Designing a minibinder for an Actinomycetes carrier domain-containing protein

The binder covers a helix on the target where leucines and a phenylalanine sit among acidic side chains, along with the loops at either end. The target is a carrier domain-containing protein from Actinomycetes, and the sequence shown may be just one domain of it. All structures and outcomes here are computed predictions, not laboratory measurements.

Target sequence: MSIEAKSADSDVRARVRSIILQVAPNPGGVQEGRTLLVEHLEYHSLALLELGFALEDEFDLPPLDQAQVQHITTVEEIEDLVLGLIEQNAAKDAAESRD

Starting binder, 88 residues: HSGESSEERRRLRRERRELLDQLTDYGIRYYQEGAGARKGGKGAKEEILRELVEPPEVREILRHLILPPDDFIDSMLVIIDRMEKAAQ

Predicted structure:
């Protein structure tokens, strides 16, 4: 049932968004449409590192590296990154179990 | 190795987060002490914050966190500006 898979993704996105706003220097800058991390939420480099650590801890992600994040500017792009990394993590765990 | 469990990964994350907190606290304290010592200095904020990255031990922490020194300085400028406005 693909509806359950989309609901799980939506739950992850909501959790990611919550953490982004929790770490954000200016959470009141959120937009109805596209929210920019720097321009709207006023993220600076220290806040971005804190966000990365919080997401890694919440979702048990591998360390985020520069190549994965260098083009990210919006809240939705962070959500997409985290969903992709959760998927990679699940695939890695499945492969280790079958060995 | 299999000895690097999810507990070890969580420990490493905590250590990095603690280093980041310590670095931020250092920046705030260094600025507050420097601002008090530099009476009459104009534009002193930027000059004080550039000094943050001179100690080798600070540079080592920045390298470990993969945080360029200029980015750290820029972040501290933002943080200090917000603190000063909140105190008005």
């Amino acid at each position: 049932m693909s509806i359950e898979a989309k609901s799980a993704d939506s739950d992850v996105r909501a959790r990611v968004r919550s953490i982004i706003l929790q770490v954000a220097p200016n959470p009141g800058g959120v937009q109805e449409g596209r929210t920019l991390l720097v321009e709207h939420l006023e993220y600076h480099s220290l806040a971005l590192l804190e966000l990365g650590f919080a997401l890694e801890d919440e979702f048990d992600l591998p360390p985020l590296d520069q190549a994965q994040v260098q083009h990210i500017t919006t809240v939705e792009e962070i959500e997409d990154l985290v969903l992709g990394l959760i998927e990679q993590n699940a695939a890695k765990d499945a492969a280790e179990s079958r060995d | 190795h299999s000895g690097e469990s999810s507990e070890e990964r969580r420990r490493l994350r905590r250590e990095r987060r603690e280093l980041l907190d310590q670095l931020t606290d250092y920046g705030i304290r260094y600025y507050q002490e420097g601002a008090g010592a530099r009476k009459g200095g104009k534009g002193a904020k930027e000059e004080i914050l550039r000094e943050l990255v001179e100690p080798p031990e600070v540079r080592e922490i920045l390298r470990h966190l993969i945080l360029p020194p200029d980015d750290f300085i820029d972040s501290m400028l933002v943080i200090i500006d917000r603190m000063e406005k909140a105190a008005q």

The binder meets the target mainly through its first and fourth helices. Each trial changes the current lead, initially the starting design, and is compared with it. Residues belong to the binder unless marked as the target's.

What do R17S and L20F do together? In the first helix, R17 rests on target F53 and forms a salt bridge with target D57, while L20 lies against target L49, E50 and F53. Predicted binding is about the same, and the current lead stays. S17 loses the bridge and only grazes target F53, whereas F20 keeps the leucine's partners and adds target L46. A gain may be offsetting a loss.

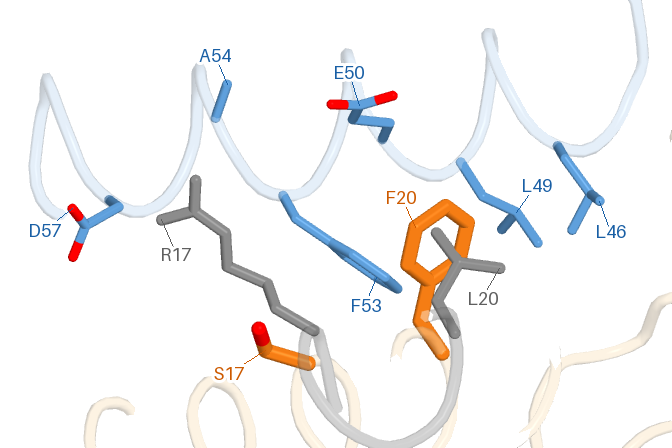
L20F and R17S near target L46, L49, E50, F53 and D57, with old side chains in gray, new ones in orange and target residues in blue. In every panel, a dashed line is a polar contact in that particular model; the discussion ignores those that don't recur across predictions.

How does the binder take Y31A with S75G? Y31 has no lasting target contact. S75, in the fourth helix, nestles against target H44 and L46 and hydrogen-bonds to H44 and to the backbone of target S45 and L46. The variant is predicted to bind worse and is dropped. G75 keeps just a backbone hydrogen bond to target S45. D71 and M76 pick up contacts nearby, apparently too little to replace the serine, though Y31A may also contribute.

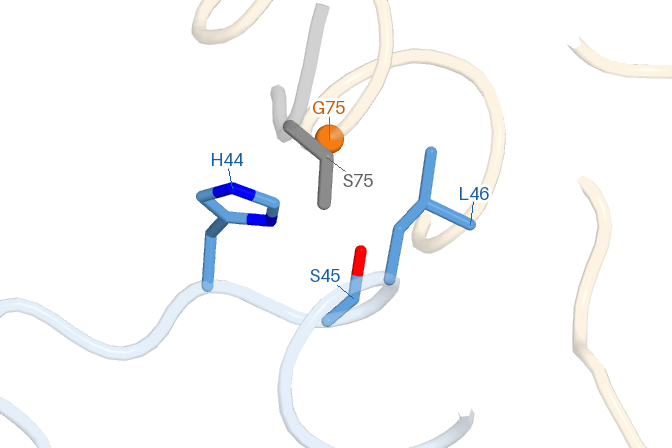
S75G beside target H44, S45 and L46.

What comes of pairing R9W with D74E? R9, early in the first helix, forms a salt bridge with target D60, and D74 has no steady partner on the target. The modelled interface improves, making this the current lead. W9 lies against target P62 and P63, R10 takes over the bridge to target D60, and R13 gains contact with target F53. Aromatic rings stack well on prolines, a plausible explanation, although E74, still without a partner, is not tested separately.

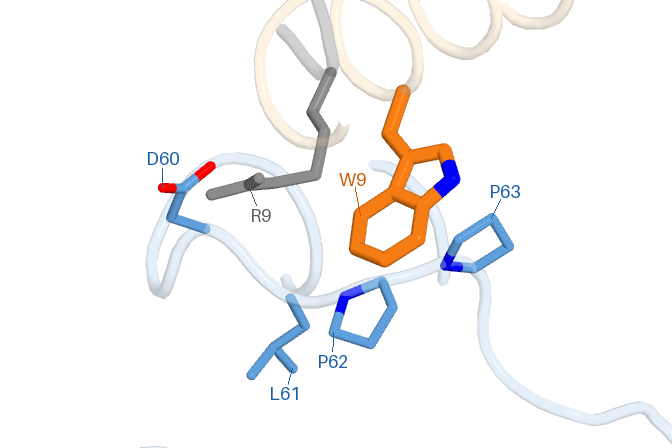
R9W at the target loop of D60, L61, P62 and P63.

What about T24I with R82E? T24 only brushes target L46. R82, in the fourth helix, leans on target P25, hydrogen-bonds to its backbone and pairs with target E42. Predicted binding is weaker, so neither change is kept. I24 settles against target L46, but E82 puts a negative charge near target E42, and L67 slips off target L49. Trading attraction for repulsion probably outweighs the added packing.

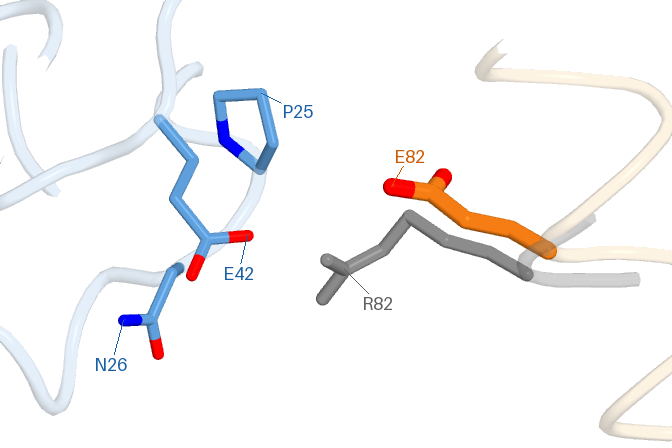
R82E near target P25, N26 and E42.

Where do L67N and M76F lead? L67, in a binder loop, sits against target L49, and M76, in the fourth helix, hardly reaches target L46. The pair is predicted to be severely damaging and is discarded. The variant has no reliable bound arrangement, so its contacts cannot be read. A polar asparagine may suit the target's leucine poorly, or the rigid phenylalanine may crowd its surroundings.

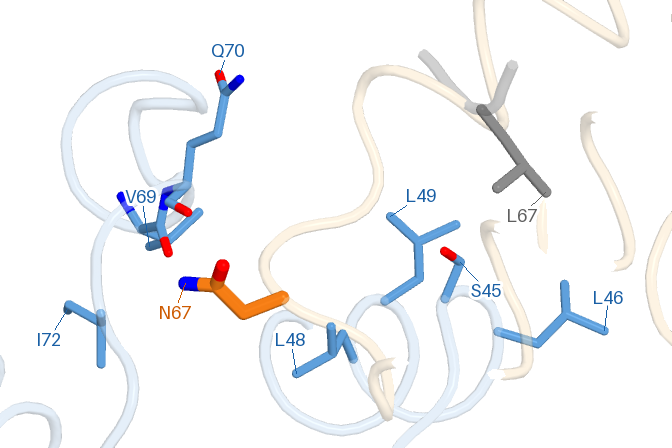
L67N, with the variant laid onto the earlier design's pose, near target S45, L46, L48 and L49.

How do S2A and R13M fare? S2, at the binder's tip, just skims target E96. R13, in the first helix, lies across target F53, E56 and D57, forms salt bridges with both acids and hydrogen-bonds to the backbone of target L61. This design is predicted to bind far worse and is set aside. It cannot be placed on the target with confidence. Methionine has neither arginine's charge nor its hydrogen-bond donors, making R13M the likelier cause, though the changes are not separated.

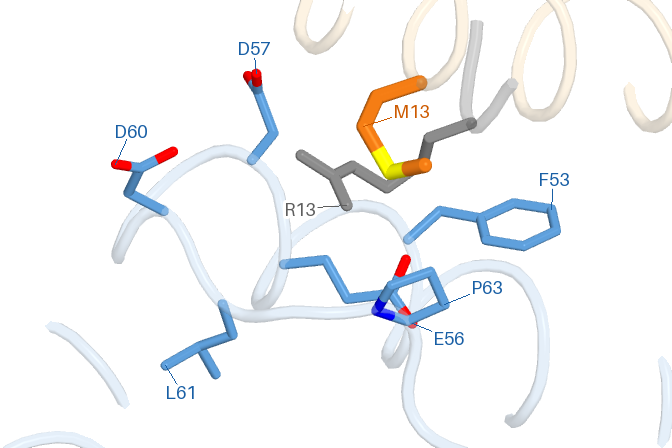
R13M among target F53, E56, D57, D60 and L61.

What does S6K do alone? S6, near the start of the first helix, makes no consistent contact with the target. The change is predicted to be advantageous and joins the current lead. K6 comes only fleetingly against target D60. So light a touch explains little, but extra positive charge may be welcome beside this acidic surface.

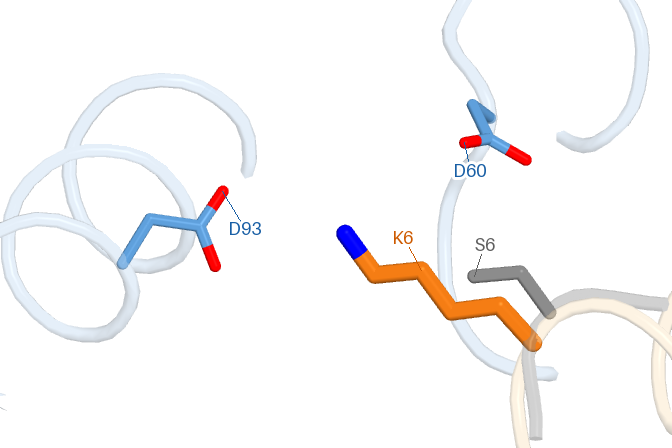
S6K with target D60 and D93.

What happens when S75G is the only change? In the current lead, S75 fits against target H44 and L46 and hydrogen-bonds to the backbone of target S45 and L46. The modelled interface deteriorates sharply, and serine stays. G75 scarcely meets target H44 or L46, and the hydrogen bonds disappear. L67 shifts from target L49 to L46, which L20 no longer touches. The serine hydroxyl probably anchors the binder at the start of the target helix, where backbone amides need partners, and glycine may also loosen the binder's own helix.

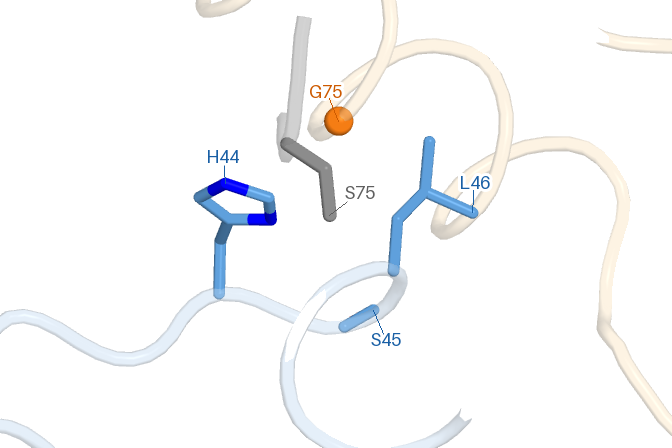
S75G on its own, facing target H44, S45 and L46.

And if E57K accompanies S75G? The binder's E57, in its third helix, has no regular target contact, while S75 holds the backbone of target S45 and L46. Predicted binding is much weaker, and the current lead stands. K57 finds no partner, and G75 again makes only glancing contact. L67 and M76 move onto target L46 as L20 leaves it. The result resembles S75G alone, suggesting that added positive charge here cannot replace the serine.

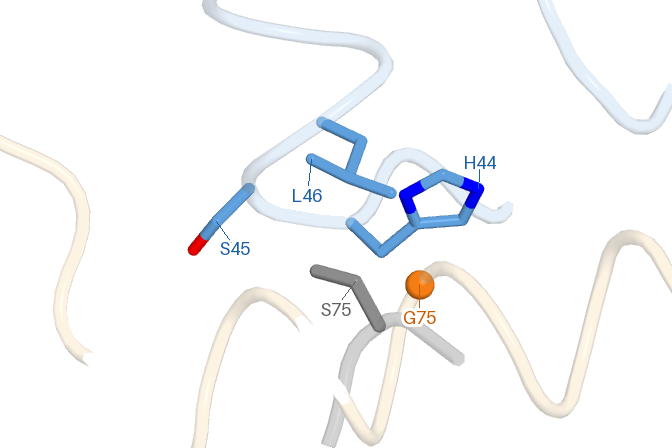
S75G, from the trial with E57K, next to target H44, S45 and L46.

What is the effect of S2P with V78A? S2 now has no steady target contact, and V78, in the fourth helix, rests against target H44. The variant is predicted to bind more tightly and becomes the current lead. P2 stays clear of the target and A78 only grazes target H44, so the contacts do not explain the gain. Alanine favors helices more than valine does, which might help, but either change could be responsible.

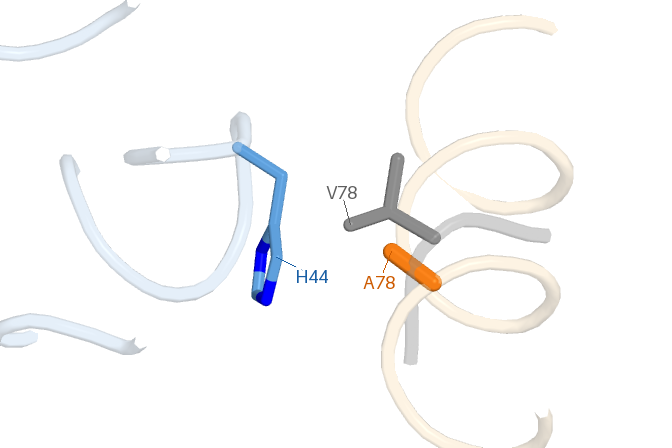
V78A beside target H44.

How does R10M combine with R17V? These first-helix arginines form salt bridges, R10 with target D60 and R17 with target D57, and R17 also covers target F53. The design is predicted to bind more weakly and is not kept. M10 has no lasting contact, while V17 retains only the packing on target F53. Lost charge pairing is the likely cost, though each position's share is unknown.

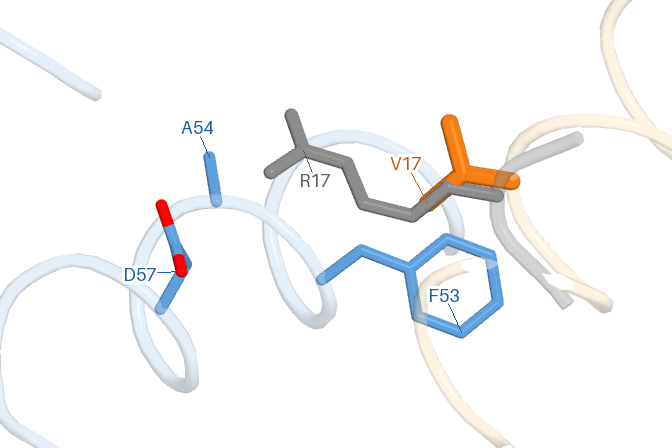
R17V near target F53, A54 and D57.

What follows from R16Y with I79T? R16, in the first helix, lies against target F53, and I79, in the fourth, against target H44. The modelled interface deteriorates greatly, so both are rejected. Y16 still meets target F53, but the smaller, more polar T79 hardly reaches target H44. W9 also loses a contact with target L61, and R13 its bridge to target E56. The binder may be seated less well at both ends, with neither change singled out.

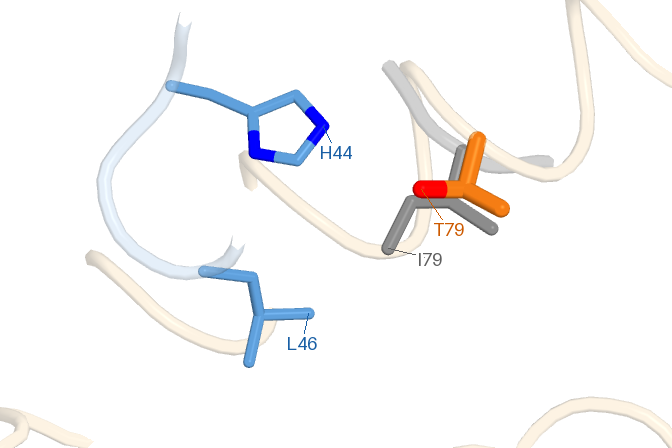
I79T with target H44 and L46.

What does the swap L65I bring? L65, in the third helix, presses against target F53. Predicted binding is weaker, and leucine remains. I65 leaves target F53 and only brushes target L49. The two side chains are equal in size and similarly hydrophobic, so shape probably matters: isoleucine branches closer to the backbone and seems unable to reach the ring.

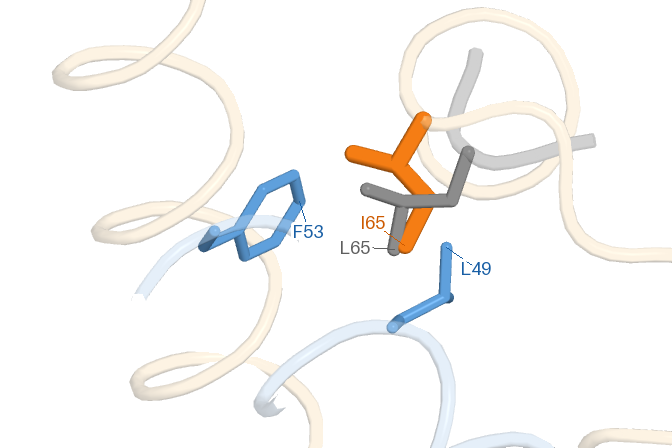
L65I near target L49 and F53.

What does L67N do by itself? L67 extends from its loop onto target L49. The variant is predicted to bind much worse and is abandoned. N67 has no stable target contact, and I66 moving onto target L46 apparently does not compensate. This spot seems to need a hydrophobic partner, and L67N could suffice to explain the earlier loss alongside M76F.

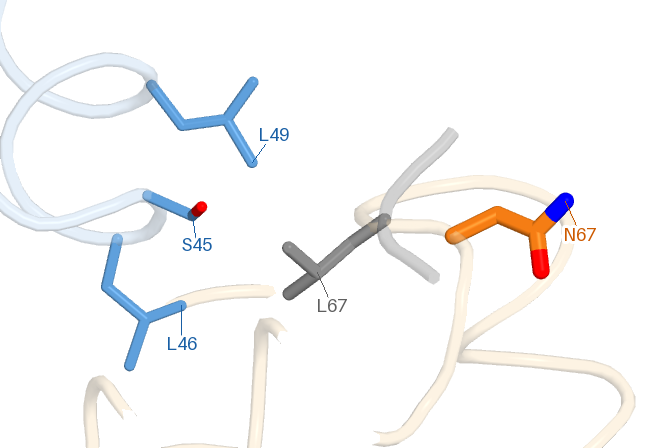
L67N beside target S45, L46 and L49.

How does R17L compare with the current lead? R17 combines packing on target F53 with a salt bridge to target D57. The change is predicted to be damaging and is not carried forward. L17 keeps the packing but loses the bridge, which suggests the charge is useful. That fits the trial with R17V, and hints that L20F made up for R17S earlier.

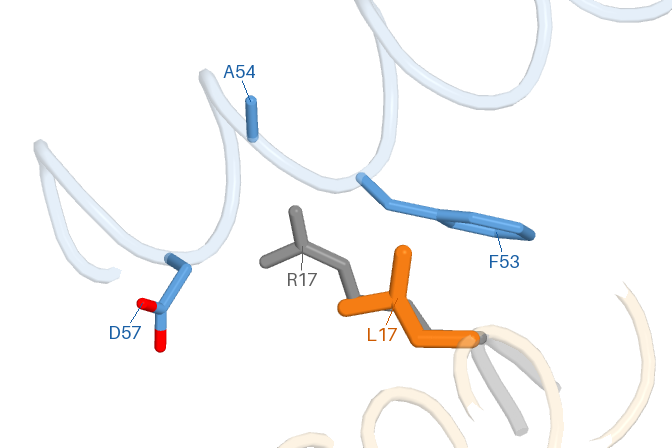
R17L next to target F53, A54 and D57.

What about R16V alone? The only steady target partner of R16 is F53. The design is predicted to bind far more weakly, so arginine stays. V16 still touches target F53, but W9 loses target L61 and L20 loses target E50, while R82 gains target N26. These shifts only partly explain the result. Since tyrosine also kept the local contact, arginine may matter through its positive charge or by positioning the first helix.

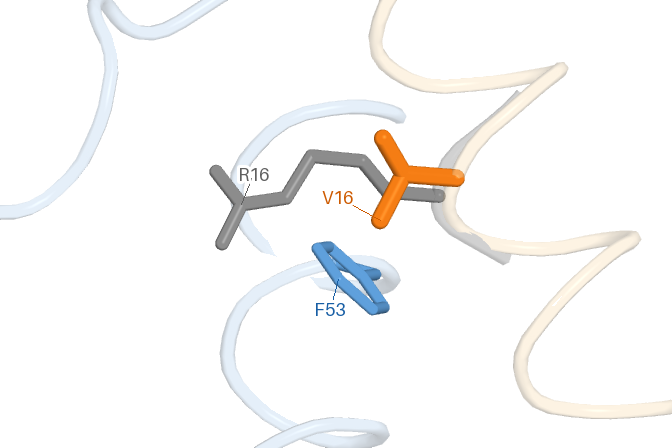
R16V against target F53.

How do W9L and R82E work out? W9 spreads over target L61, P62 and P63, while R82 holds target P25 and E42. Predicted binding is far weaker, and the current lead is unchanged. L9 reaches only target P63, and E82 has no steady contact. Grip is probably lost at both ends of the interface, though neither change is tested alone.

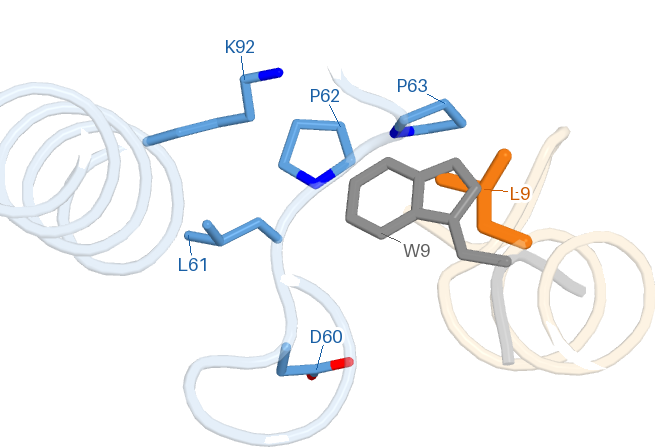
W9L at target D60, L61, P62 and P63.

The best design overall carries S2P, S6K, R9W, D74E and V78A. It is predicted to bind far better than the start, with a confidently modelled interface.

Final binder: HPGESKEEWRRLRRERRELLDQLTDYGIRYYQEGAGARKGGKGAKEEILRELVEPPEVREILRHLILPPDDFIESMLAIIDRMEKAAQ

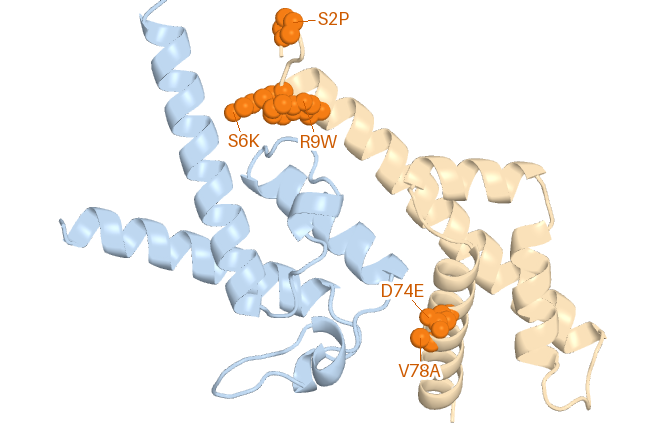
The whole final complex, with the target pale blue, the binder pale orange and side chains that differ from the start as orange spheres.

What does this target want from a binder? The predictions favor a hydrophobic center, with L20, L65, L67 and F72 covering target L46, L49 and F53. Around it they favor positive charge: R10, R13 and R17 pair with target E56, D57 and D60, R16 flanks target F53, and K6 sits near target D60. At one end, a broad aromatic at position 9 appears to suit target L61, P62 and P63. At the other, S75 supplies a small hydroxyl for the backbone of target S45 and L46, I79 covers target H44, and R82 meets target P25 and E42.

Changes tested alone argue against glycine at 75, asparagine at 67, isoleucine at 65, valine at 16 and leucine at 17. Paired changes suggest, less firmly, avoiding an acid at 82, uncharged residues at 10 and 13, and smaller side chains at 9 and 79.